# Substitutions in a nanobody against archaeal elongation factor EF1B

The target is an archaeal protein containing the guanine nucleotide exchange domain of translation elongation factor EF1B beta/delta.

Target sequence: MGKVLTRLKVFPEEGTDLNELLERVKSVPGNNTAKIEDYVFGVKIIIASFVCEDSAAHDFEEEVKKVPGVSEVQVEEVGLIT

Starting nanobody, numbered sequentially along the chain: QVQLVESGGGSVQAGGSLRLSCAASGSTFSELPMGWYRQAPGKQRELVAAILPNGRTNYADFVKGRFTISRDNAKNTVYLQMNSLKPEDTAVYYCKAVRVGYRSIYDYDEYWGQGTQVTVSS

Predicted structure:
Amino acid sequence: MGKVLTRLKVFPEEGTDLNELLERVKSVPGNNTAKIEDYVFGVKIIIASFVCEDSAAHDFEEEVKKVPGVSEVQVEEVGLIT
Amino acid sequence: QVQLVESGGGSVQAGGSLRLSCAASGSTFSELPMGWYRQAPGKQRELVAAILPNGRTNYADFVKGRFTISRDNAKNTVYLQMNSLKPEDTAVYYCKAVRVGYRSIYDYDEYWGQGTQVTVSS
Repeated sequence: MGKVLTRLKVFPEEGTDLNELLERVKSVPGNNTAKIEDYVFGVKIIIASFVCEDSAAHDFEEEVKKVPGVSEVQVEEVGLIT
Repeated sequence: QVQLVESGGGSVQAGGSLRLSCAASGSTFSELPMGWYRQAPGKQRELVAAILPNGRTNYADFVKGRFTISRDNAKNTVYLQMNSLKPEDTAVYYCKAVRVGYRSIYDYDEYWGQGTQVTVSS
């Protein structure tokens, strides 16, 4: 069975502490990477990736949308990695 | 390809107001992060305000609540409402749009308008 990687752009709500949000994103089961990155116009976002088994149904976009302090989530990539 | 046309610049007394408009064409405007920059003589171009597709805004510290950025997706236009203008706000104001790559935030194109002059006299 293969593994599936999902990589997301995670947009914080205005006024959210980015380091606290980063830790909340890392606590989502399946988190592979998470990093604060410079986006555009001086705005910072989180780029996070998640891994699950190909046979497991996971909607990481929806799971991360529920994290307190997240205003929007955009999928960069979903793909097999093994 | 995105084309940007600014309007609404002009001369005003200190304490006055102006509204700048930036009409966008040739692309899916509602998906574009948009912003305003300014450049005073002898100074570097600096960010004034930005608005993301989701409505989130970012303002330079010197704005201090005096300016408001907004967007009207039906008209493919971004606005900068400038209140309580000061002589130090005198500059050419430029509209900027950015198209961010689907798969990476490091892949992006930027588009600039030609600028509109704002002059604030004492």

Every structure here is a computed model, and every binding outcome is a prediction drawn from such models, with nothing measured.

## Pro33Leu/Met34Leu/Gly35Arg

In the binder's CDR1, Pro33 rests against target Val40 and Phe41, while Met34 and Gly35 graze Phe41. Does Pro33Leu/Met34Leu/Gly35Arg reduce how well the binder holds on?

Yes, the predicted hold is greatly reduced, and no reliable pose emerges. A bulky arginine may crowd Phe41, though the three effects cannot be separated. The starting nanobody remains the best design so far.

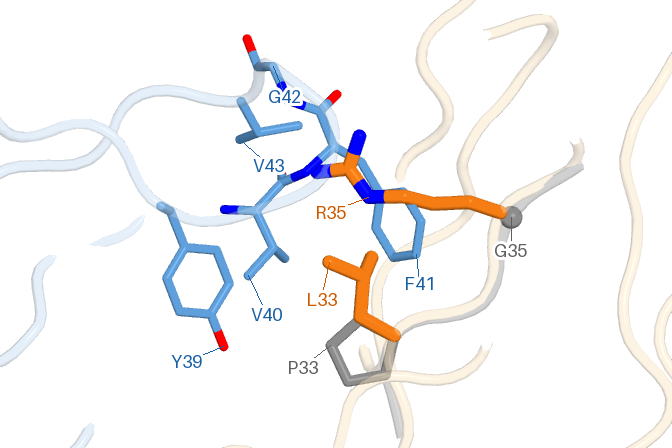
Gly35Arg and Pro33Leu are laid onto the earlier pose near target Val40 and Phe41, with old side chains gray, new ones orange and target residues blue. Here and below, any dashes link polar atoms that lie close in one sampled model; the text follows the consensus of the predictions, so the two can differ.

## Val100Leu/Tyr102Asp/Tyr106Phe

In CDR3, Val100 lies against target Tyr39, the Tyr102 backbone hydrogen-bonds to target Lys9, and Tyr106 hydrogen-bonds to target Glu37. Does Val100Leu/Tyr102Asp/Tyr106Phe make the binder less effective?

Yes, it is predicted to be far less effective, with no dependable placement on the target. Phenylalanine lacks the hydroxyl for Glu37, and the aspartate may be unwelcome near target Glu76.

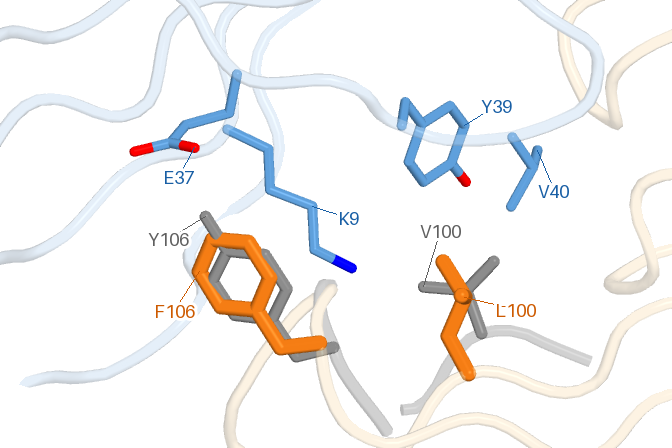
Val100Leu and Tyr106Phe appear with target Lys9, Glu37, Tyr39 and Val40.

## Gly35Gln/Ala50Val/Ile105Val

Binder Gly35 and CDR2's Ala50 border target Phe41, while CDR3's Ile105 nestles among target Lys9, Glu37, Tyr39 and Ile47. Suppose we swap in Gly35Gln/Ala50Val/Ile105Val. Is that an upgrade?

No, it is a large predicted downgrade, leaving no trustworthy complex to inspect. Added bulk around Phe41 could be responsible, as could shortening a well-surrounded isoleucine.

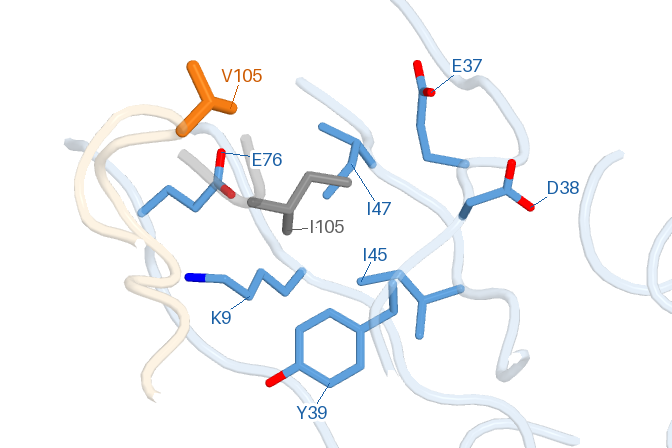
Ile105Val is laid onto the earlier pose among target Lys9, Glu37, Tyr39 and Ile47.

## Arg56Leu/Tyr102Pro/Ser104Asp

CDR2's Arg56 brushes target Pro12, Val43 and Lys44. In CDR3, Tyr102 bonds through its backbone to target Lys9, and Ser104 skims target Glu76. Is Arg56Leu/Tyr102Pro/Ser104Asp a gain, a loss or a wash?

A predicted wash, so it is not kept. Leu56 settles against target Pro12 and Glu14, and neighboring CDR2 residues add contacts, but position 102 loses its Lys9 bond. These changes may cancel.

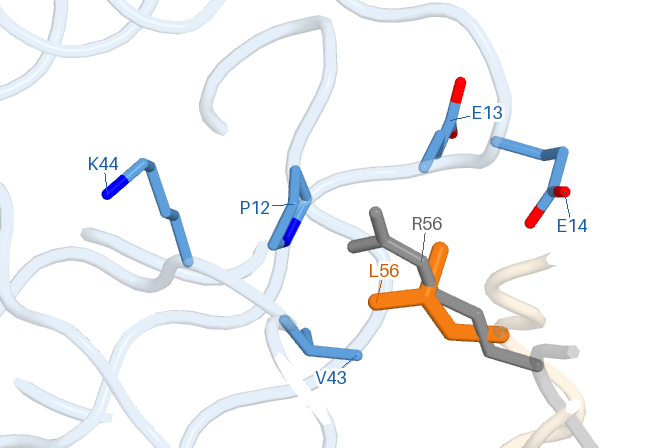
Arg56Leu is shown with target Pro12, Glu14, Val43 and Lys44.

## Met34Val

CDR1's Met34 has only glancing contact with target Phe41. Would you rate Met34Val positive, negative or null for affinity?

Null, the prediction suggests, and methionine stays. Valine is just as marginal to Phe41, probably because this side chain usually faces the nanobody's own core.

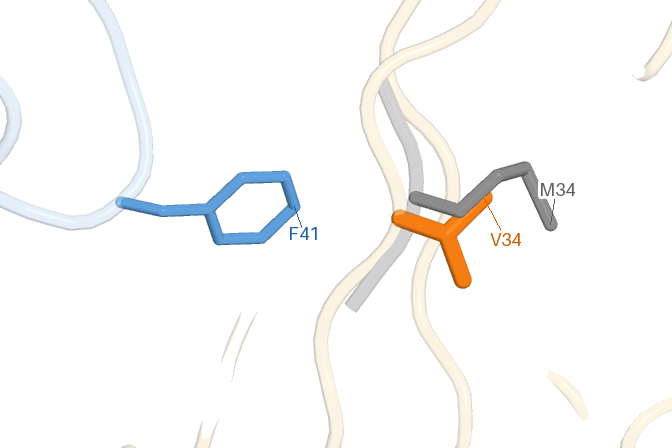
Met34Val appears beside target Phe41.

## Gly35Lys/Asn54Leu/Tyr106Leu

Binder Gly35 borders target Phe41, while CDR2's Asn54 and CDR3's Tyr106 hydrogen-bond to target Glu72 and Glu37, respectively. Does Gly35Lys/Asn54Leu/Tyr106Leu loosen the hold?

Yes, the computed hold is much weaker, and the binder finds no convincing pose. Leucine side chains cannot form either hydrogen bond, and lysine may be too large for position 35.

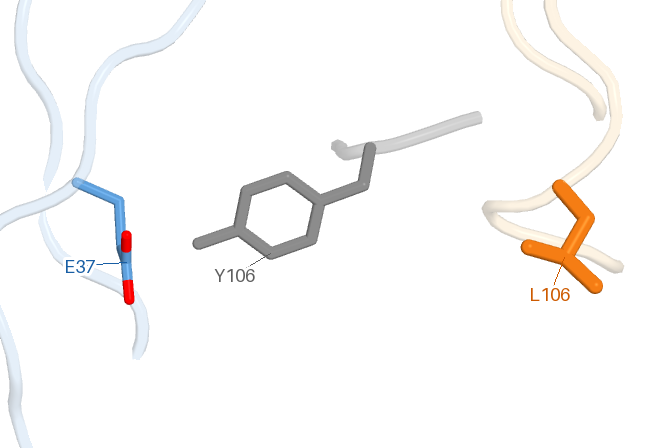
Tyr106Leu is laid onto the earlier pose beside target Glu37.

## Gly35Ser/Leu52Ile/Gly101Ser

Binder Gly35 scarcely reaches target Phe41, CDR2's Leu52 leans on target Tyr39 and Val43, and CDR3's Gly101 makes a backbone hydrogen bond to target Lys9. Does Gly35Ser/Leu52Ile/Gly101Ser render the binder less effective?

Yes, less effective in the model. Ser35 meets Phe41, Ile52 adds target Phe11, and Ser101 keeps the Lys9 bond. However, binder Asn54 loses its bond to target Glu72, and binder Arg103 its salt bridge to target Glu77. Those polar losses may outweigh the extra packing.

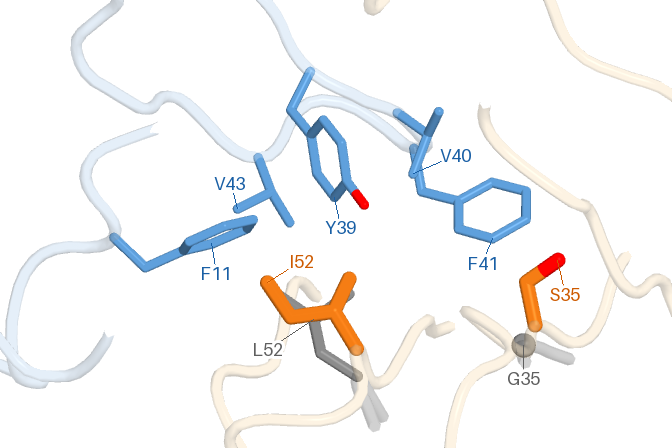
Leu52Ile and Gly35Ser are shown with target Phe11, Tyr39, Phe41 and Val43.

## Pro33Arg/Leu52Gly/Tyr102Phe

Binder Pro33 and Leu52 together cover target Tyr39, Val40, Phe41 and Val43, and the Tyr102 backbone bonds to target Lys9. Would swapping in Pro33Arg/Leu52Gly/Tyr102Phe be an upgrade?

No, a steep downgrade is predicted. Arg33 hydrogen-bonds to Tyr39 and Phe102 meets target Glu76, but Gly52 makes no lasting contact, and binder Gly101 loses its Lys9 bond. Removing leucine's hydrophobic surface is one plausible cost.

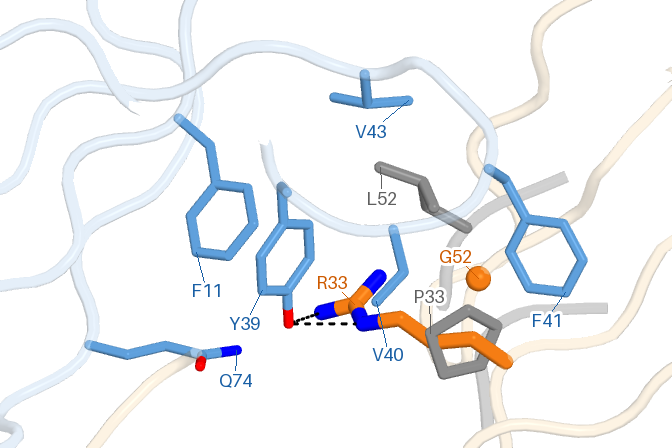
Pro33Arg and Leu52Gly appear with target Phe11, Tyr39, Phe41 and Val43.

## Pro33Asp

The ring of binder Pro33 sits against target Val40 and Phe41. A quick check on Pro33Asp: gain, loss or wash?

A predicted gain, and this candidate becomes the best design so far. Asp33 keeps both contacts while also packing against target Tyr39 and hydrogen-bonding to it. Binder Leu52 now reaches target Phe11, and binder Val100 reaches Val40. A short carboxylate likely suits this edge of the hydrophobic patch because it can accept a bond from the tyrosine hydroxyl without crowding its neighbors.

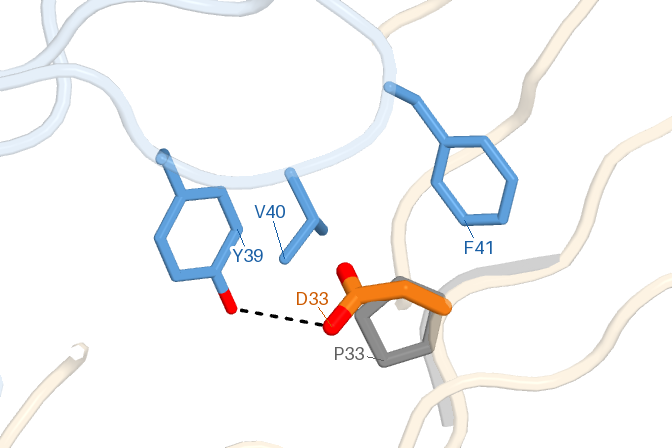
Pro33Asp is shown with target Tyr39, Val40 and Phe41.

## Arg56Leu/Gly101Ser/Tyr102Pro

With Asp33 in place, binder Arg56 hydrogen-bonds to the backbone of target Pro12, and the Gly101 and Tyr102 backbones bond to target Lys9. Is Arg56Leu/Gly101Ser/Tyr102Pro positive, negative or null for affinity?

Positive, by prediction, and all three substitutions join Asp33 in the best design so far. Leu56 lies against target Glu14 and both Lys9 bonds persist, although binder Asn58 slips off target Val43. Serine and proline may stiffen CDR3 in a useful shape. Each substitution also occurs in an earlier candidate that brings no improvement, so context seems to matter, and none earns the credit alone.

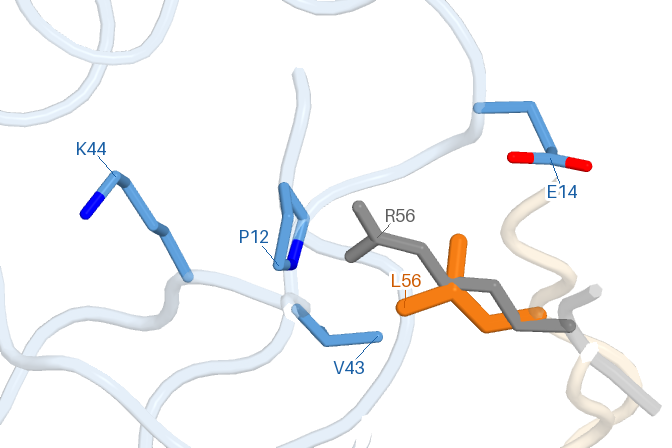
Arg56Leu appears with target Pro12, Glu14, Val43 and Lys44.

## Asp33Leu/Leu56Lys/Thr57Arg

Binder Asp33 bonds to target Tyr39. In CDR2, Leu56 rests on target Glu14 and Thr57 hydrogen-bonds to it. May I ask whether Asp33Leu/Leu56Lys/Thr57Arg reduces the hold?

Yes, the predicted hold falls sharply. Leu33 touches Tyr39 without bonding, Lys56 stays against Glu14, and Arg57 has no stable partner. Binder Leu52 and Asn58 lose contacts too. Added positive charge near a glutamate apparently cannot make up for these losses.

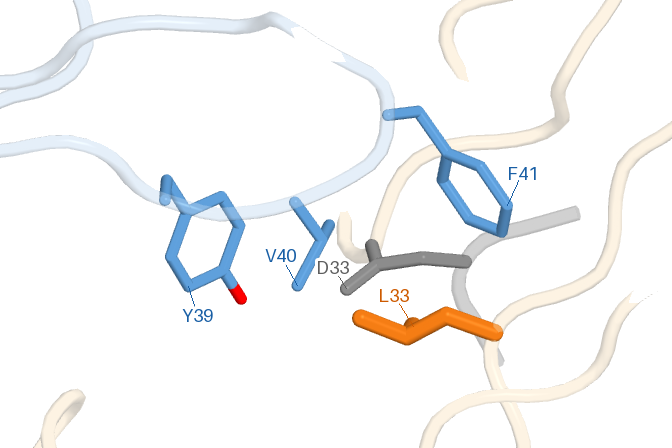
Asp33Leu is shown with target Tyr39, Val40 and Phe41.

## Arg103Lys

CDR3's Arg103 hydrogen-bonds through its backbone to target Arg7. Does Arg103Lys leave the binder less effective?

No, it is modeled as about equally effective, and arginine stays. Lys103 only brushes target Arg7, Lys9 and Glu76, which suggests that the backbone bond contributes little.

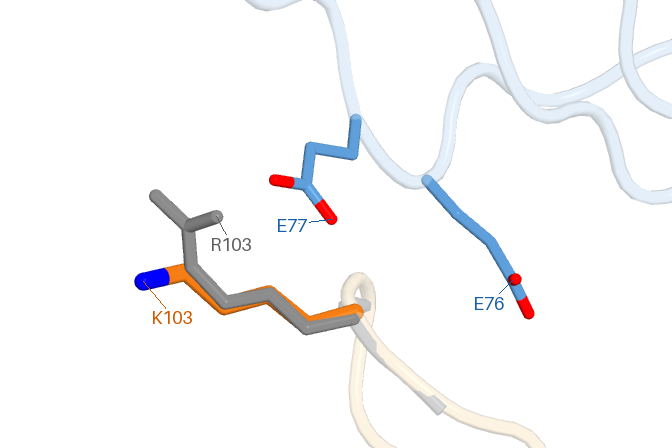
Arg103Lys appears near target Glu76 and Glu77.

## Ala50Pro/Leu56Ser/Tyr106Leu

Binder Ala50 touches target Phe41, Leu56 lies on target Glu14, and Tyr106 bonds to target Glu37. Suppose we introduce Ala50Pro/Leu56Ser/Tyr106Leu. Does binding get an upgrade?

No, a large downgrade is expected. Pro50 still meets Phe41, but Ser56 merely grazes target Ser71, and Leu106 has no consistent contact. Binder Asn58 also loses its bond to the Phe41 backbone. Proline may distort its strand, compounding the losses at both glutamates.

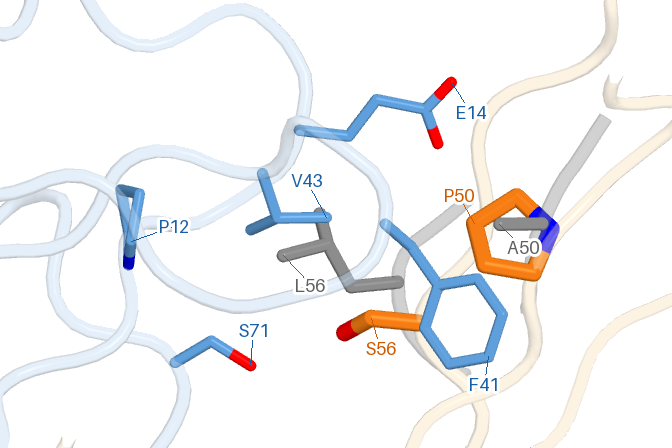
Leu56Ser and Ala50Pro are shown with target Glu14, Phe41 and Ser71.

## Met34Thr/Asn54Gln/Ser104Gly

Binder Met34 and Ser104 lightly touch target Phe41 and Glu76, respectively, while Asn54 hydrogen-bonds to target Glu72. What about Met34Thr/Asn54Gln/Ser104Gly: gain, loss or wash?

A computed wash, and it is not carried forward. Gln54 keeps the Glu72 bond and reaches target Phe11, while Thr34 and Gly104 stay peripheral. The longer amide seems able to do the same job.

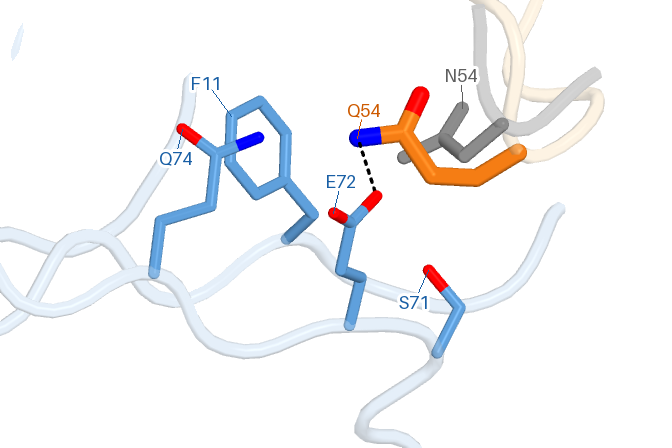
Asn54Gln appears with target Phe11, Ser71, Glu72 and Gln74.

## Arg103Leu

Binder Arg103 carries a positive charge, but its bond to target Arg7 comes from the backbone. How would you rate Arg103Leu for affinity: positive, negative or null?

Most likely null, says the prediction, so arginine remains. Leu103 makes only faint contact with target Arg7, Lys9 and Glu76. Even the charge appears dispensable in this design.

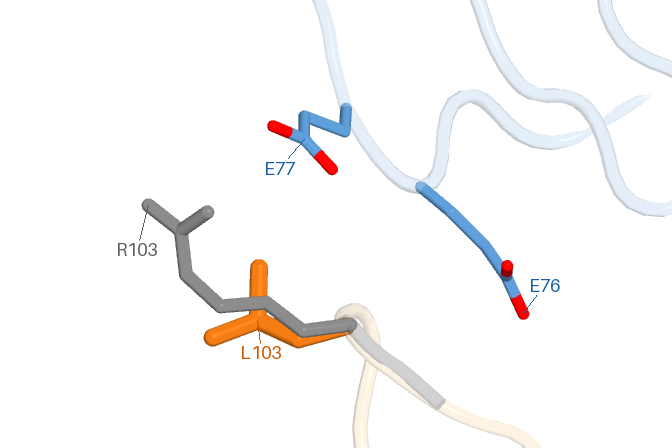
Arg103Leu is shown near target Glu76 and Glu77.

## Asp33Leu/Gly35Gln/Thr57Ser

Binder Asp33 and Thr57 hydrogen-bond to target Tyr39 and Glu14, respectively, and Gly35 borders target Phe41. Does Asp33Leu/Gly35Gln/Thr57Ser weaken the binder's hold?

Yes, the modeled hold is far weaker, with no credible pose. Leucine cannot supply the Tyr39 bond, and glutamine may crowd Phe41.

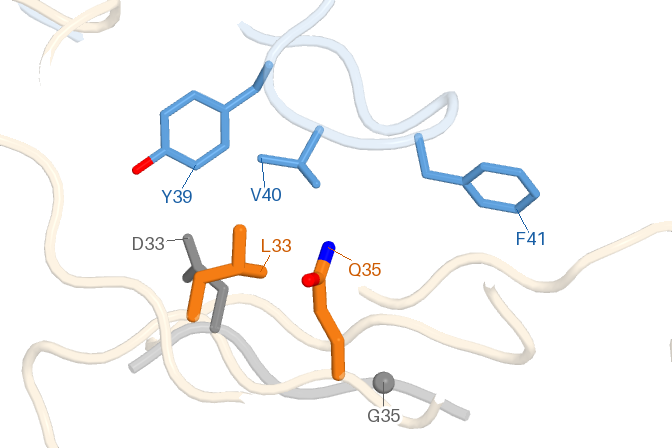
Asp33Leu and Gly35Gln appear with target Tyr39, Val40 and Phe41.

## Tyr106Trp

Binder Tyr106 offers a hydrogen bond to target Glu37. Does Tyr106Trp render the binder less effective?

No, it is predicted to be about as effective, and tyrosine stays. Trp106 lies against Glu37 without the bond, so a broad aromatic surface may compensate for the missing hydroxyl.

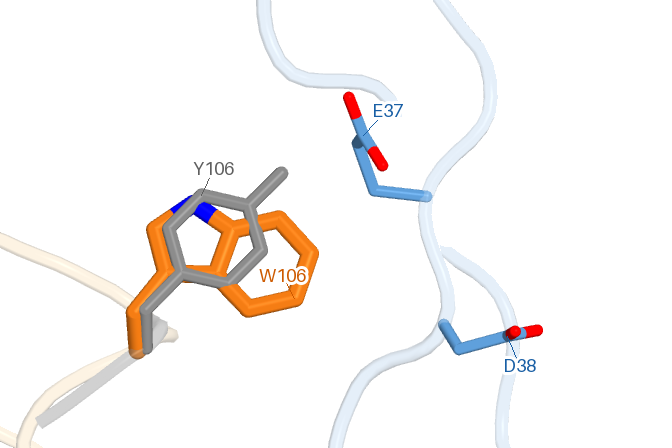
Tyr106Trp is shown with target Glu37 and Asp38.

## Met34Leu

Binder Met34 still sits at the fringe of target Phe41. If someone swaps in Met34Leu, is that an upgrade?

No, the prediction is more of a wash, and methionine is retained. Leucine hardly reaches Phe41 either, consistent with a position that contributes little directly.

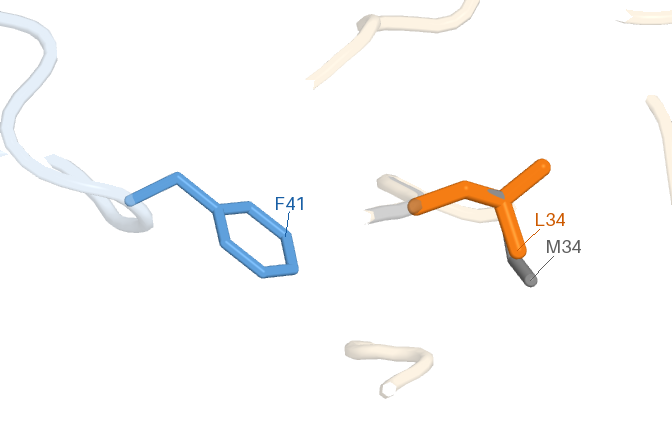
Met34Leu appears beside target Phe41.

## Ser101Arg/Arg103Gly/Ser104Arg

In CDR3, the Ser101 and Arg103 backbones bond to target Lys9 and Arg7, respectively, and Ser104 skims target Glu76. Is Ser101Arg/Arg103Gly/Ser104Arg a gain, a loss or a wash?

A large predicted loss. All three new residues make only slight contact, and binder Pro102 also loses its Lys9 bond. The arginines may be repelled by Arg7 and Lys9, while glycine may loosen the loop.

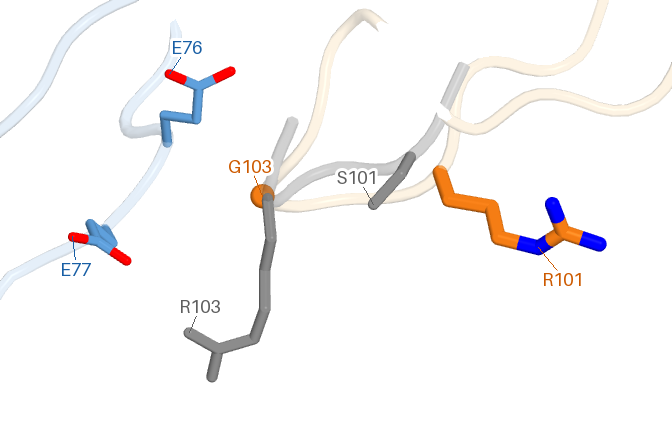
Arg103Gly and Ser101Arg are shown with target Glu76 and Glu77.

## What this target wants from a binder

The best design overall carries Pro33Asp/Arg56Leu/Gly101Ser/Tyr102Pro. It is predicted to bind far better than the starting nanobody, and its interface is modeled with confidence.

Final sequence: QVQLVESGGGSVQAGGSLRLSCAASGSTFSELDMGWYRQAPGKQRELVAAILPNGLTNYADFVKGRFTISRDNAKNTVYLQMNSLKPEDTAVYYCKAVRVSPRSIYDYDEYWGQGTQVTVSS

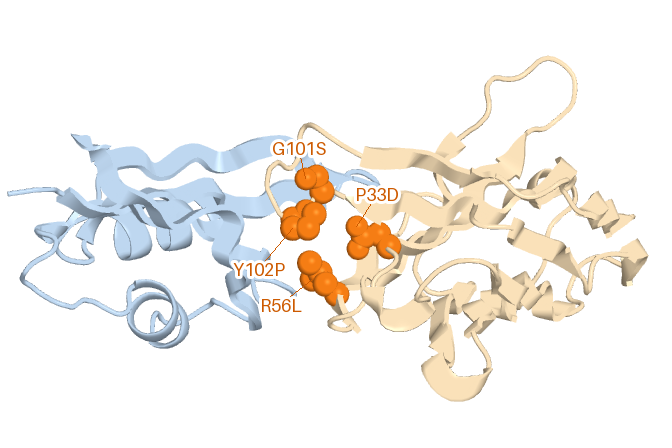
The whole final complex shows the target in pale blue and the binder in pale orange, with side chains that differ from the start as orange spheres.

The predictions favor a binder that surrounds target Phe41, using positions 33, 37, 47, 50, 96 and 98, with Asn58 bonding to its backbone. They favor aspartate at binder position 33, the only substitution that improves predicted binding when made alone, probably through its bond to target Tyr39. Hydrophobic binder residues Leu52, Val100 and Ile105 pack around that same tyrosine.

Toward the edges, the favored binder has an amide at 54 for target Glu72, Leu56 and Thr57 for target Glu14, and tyrosine or tryptophan at 106 for target Glu37. Its Ser101 and Pro102 present their backbones to target Lys9, so loop shape probably matters there. Binder positions 34 and 103 accept the single substitutions tried, without benefit.

The predictions disfavor candidates that enlarge binder Gly35, strip the side chain from 52, put leucine at 33 or 106, or bring arginines into 101 and 104. Those warnings all come from combined substitutions, so the blame on any one position remains an inference.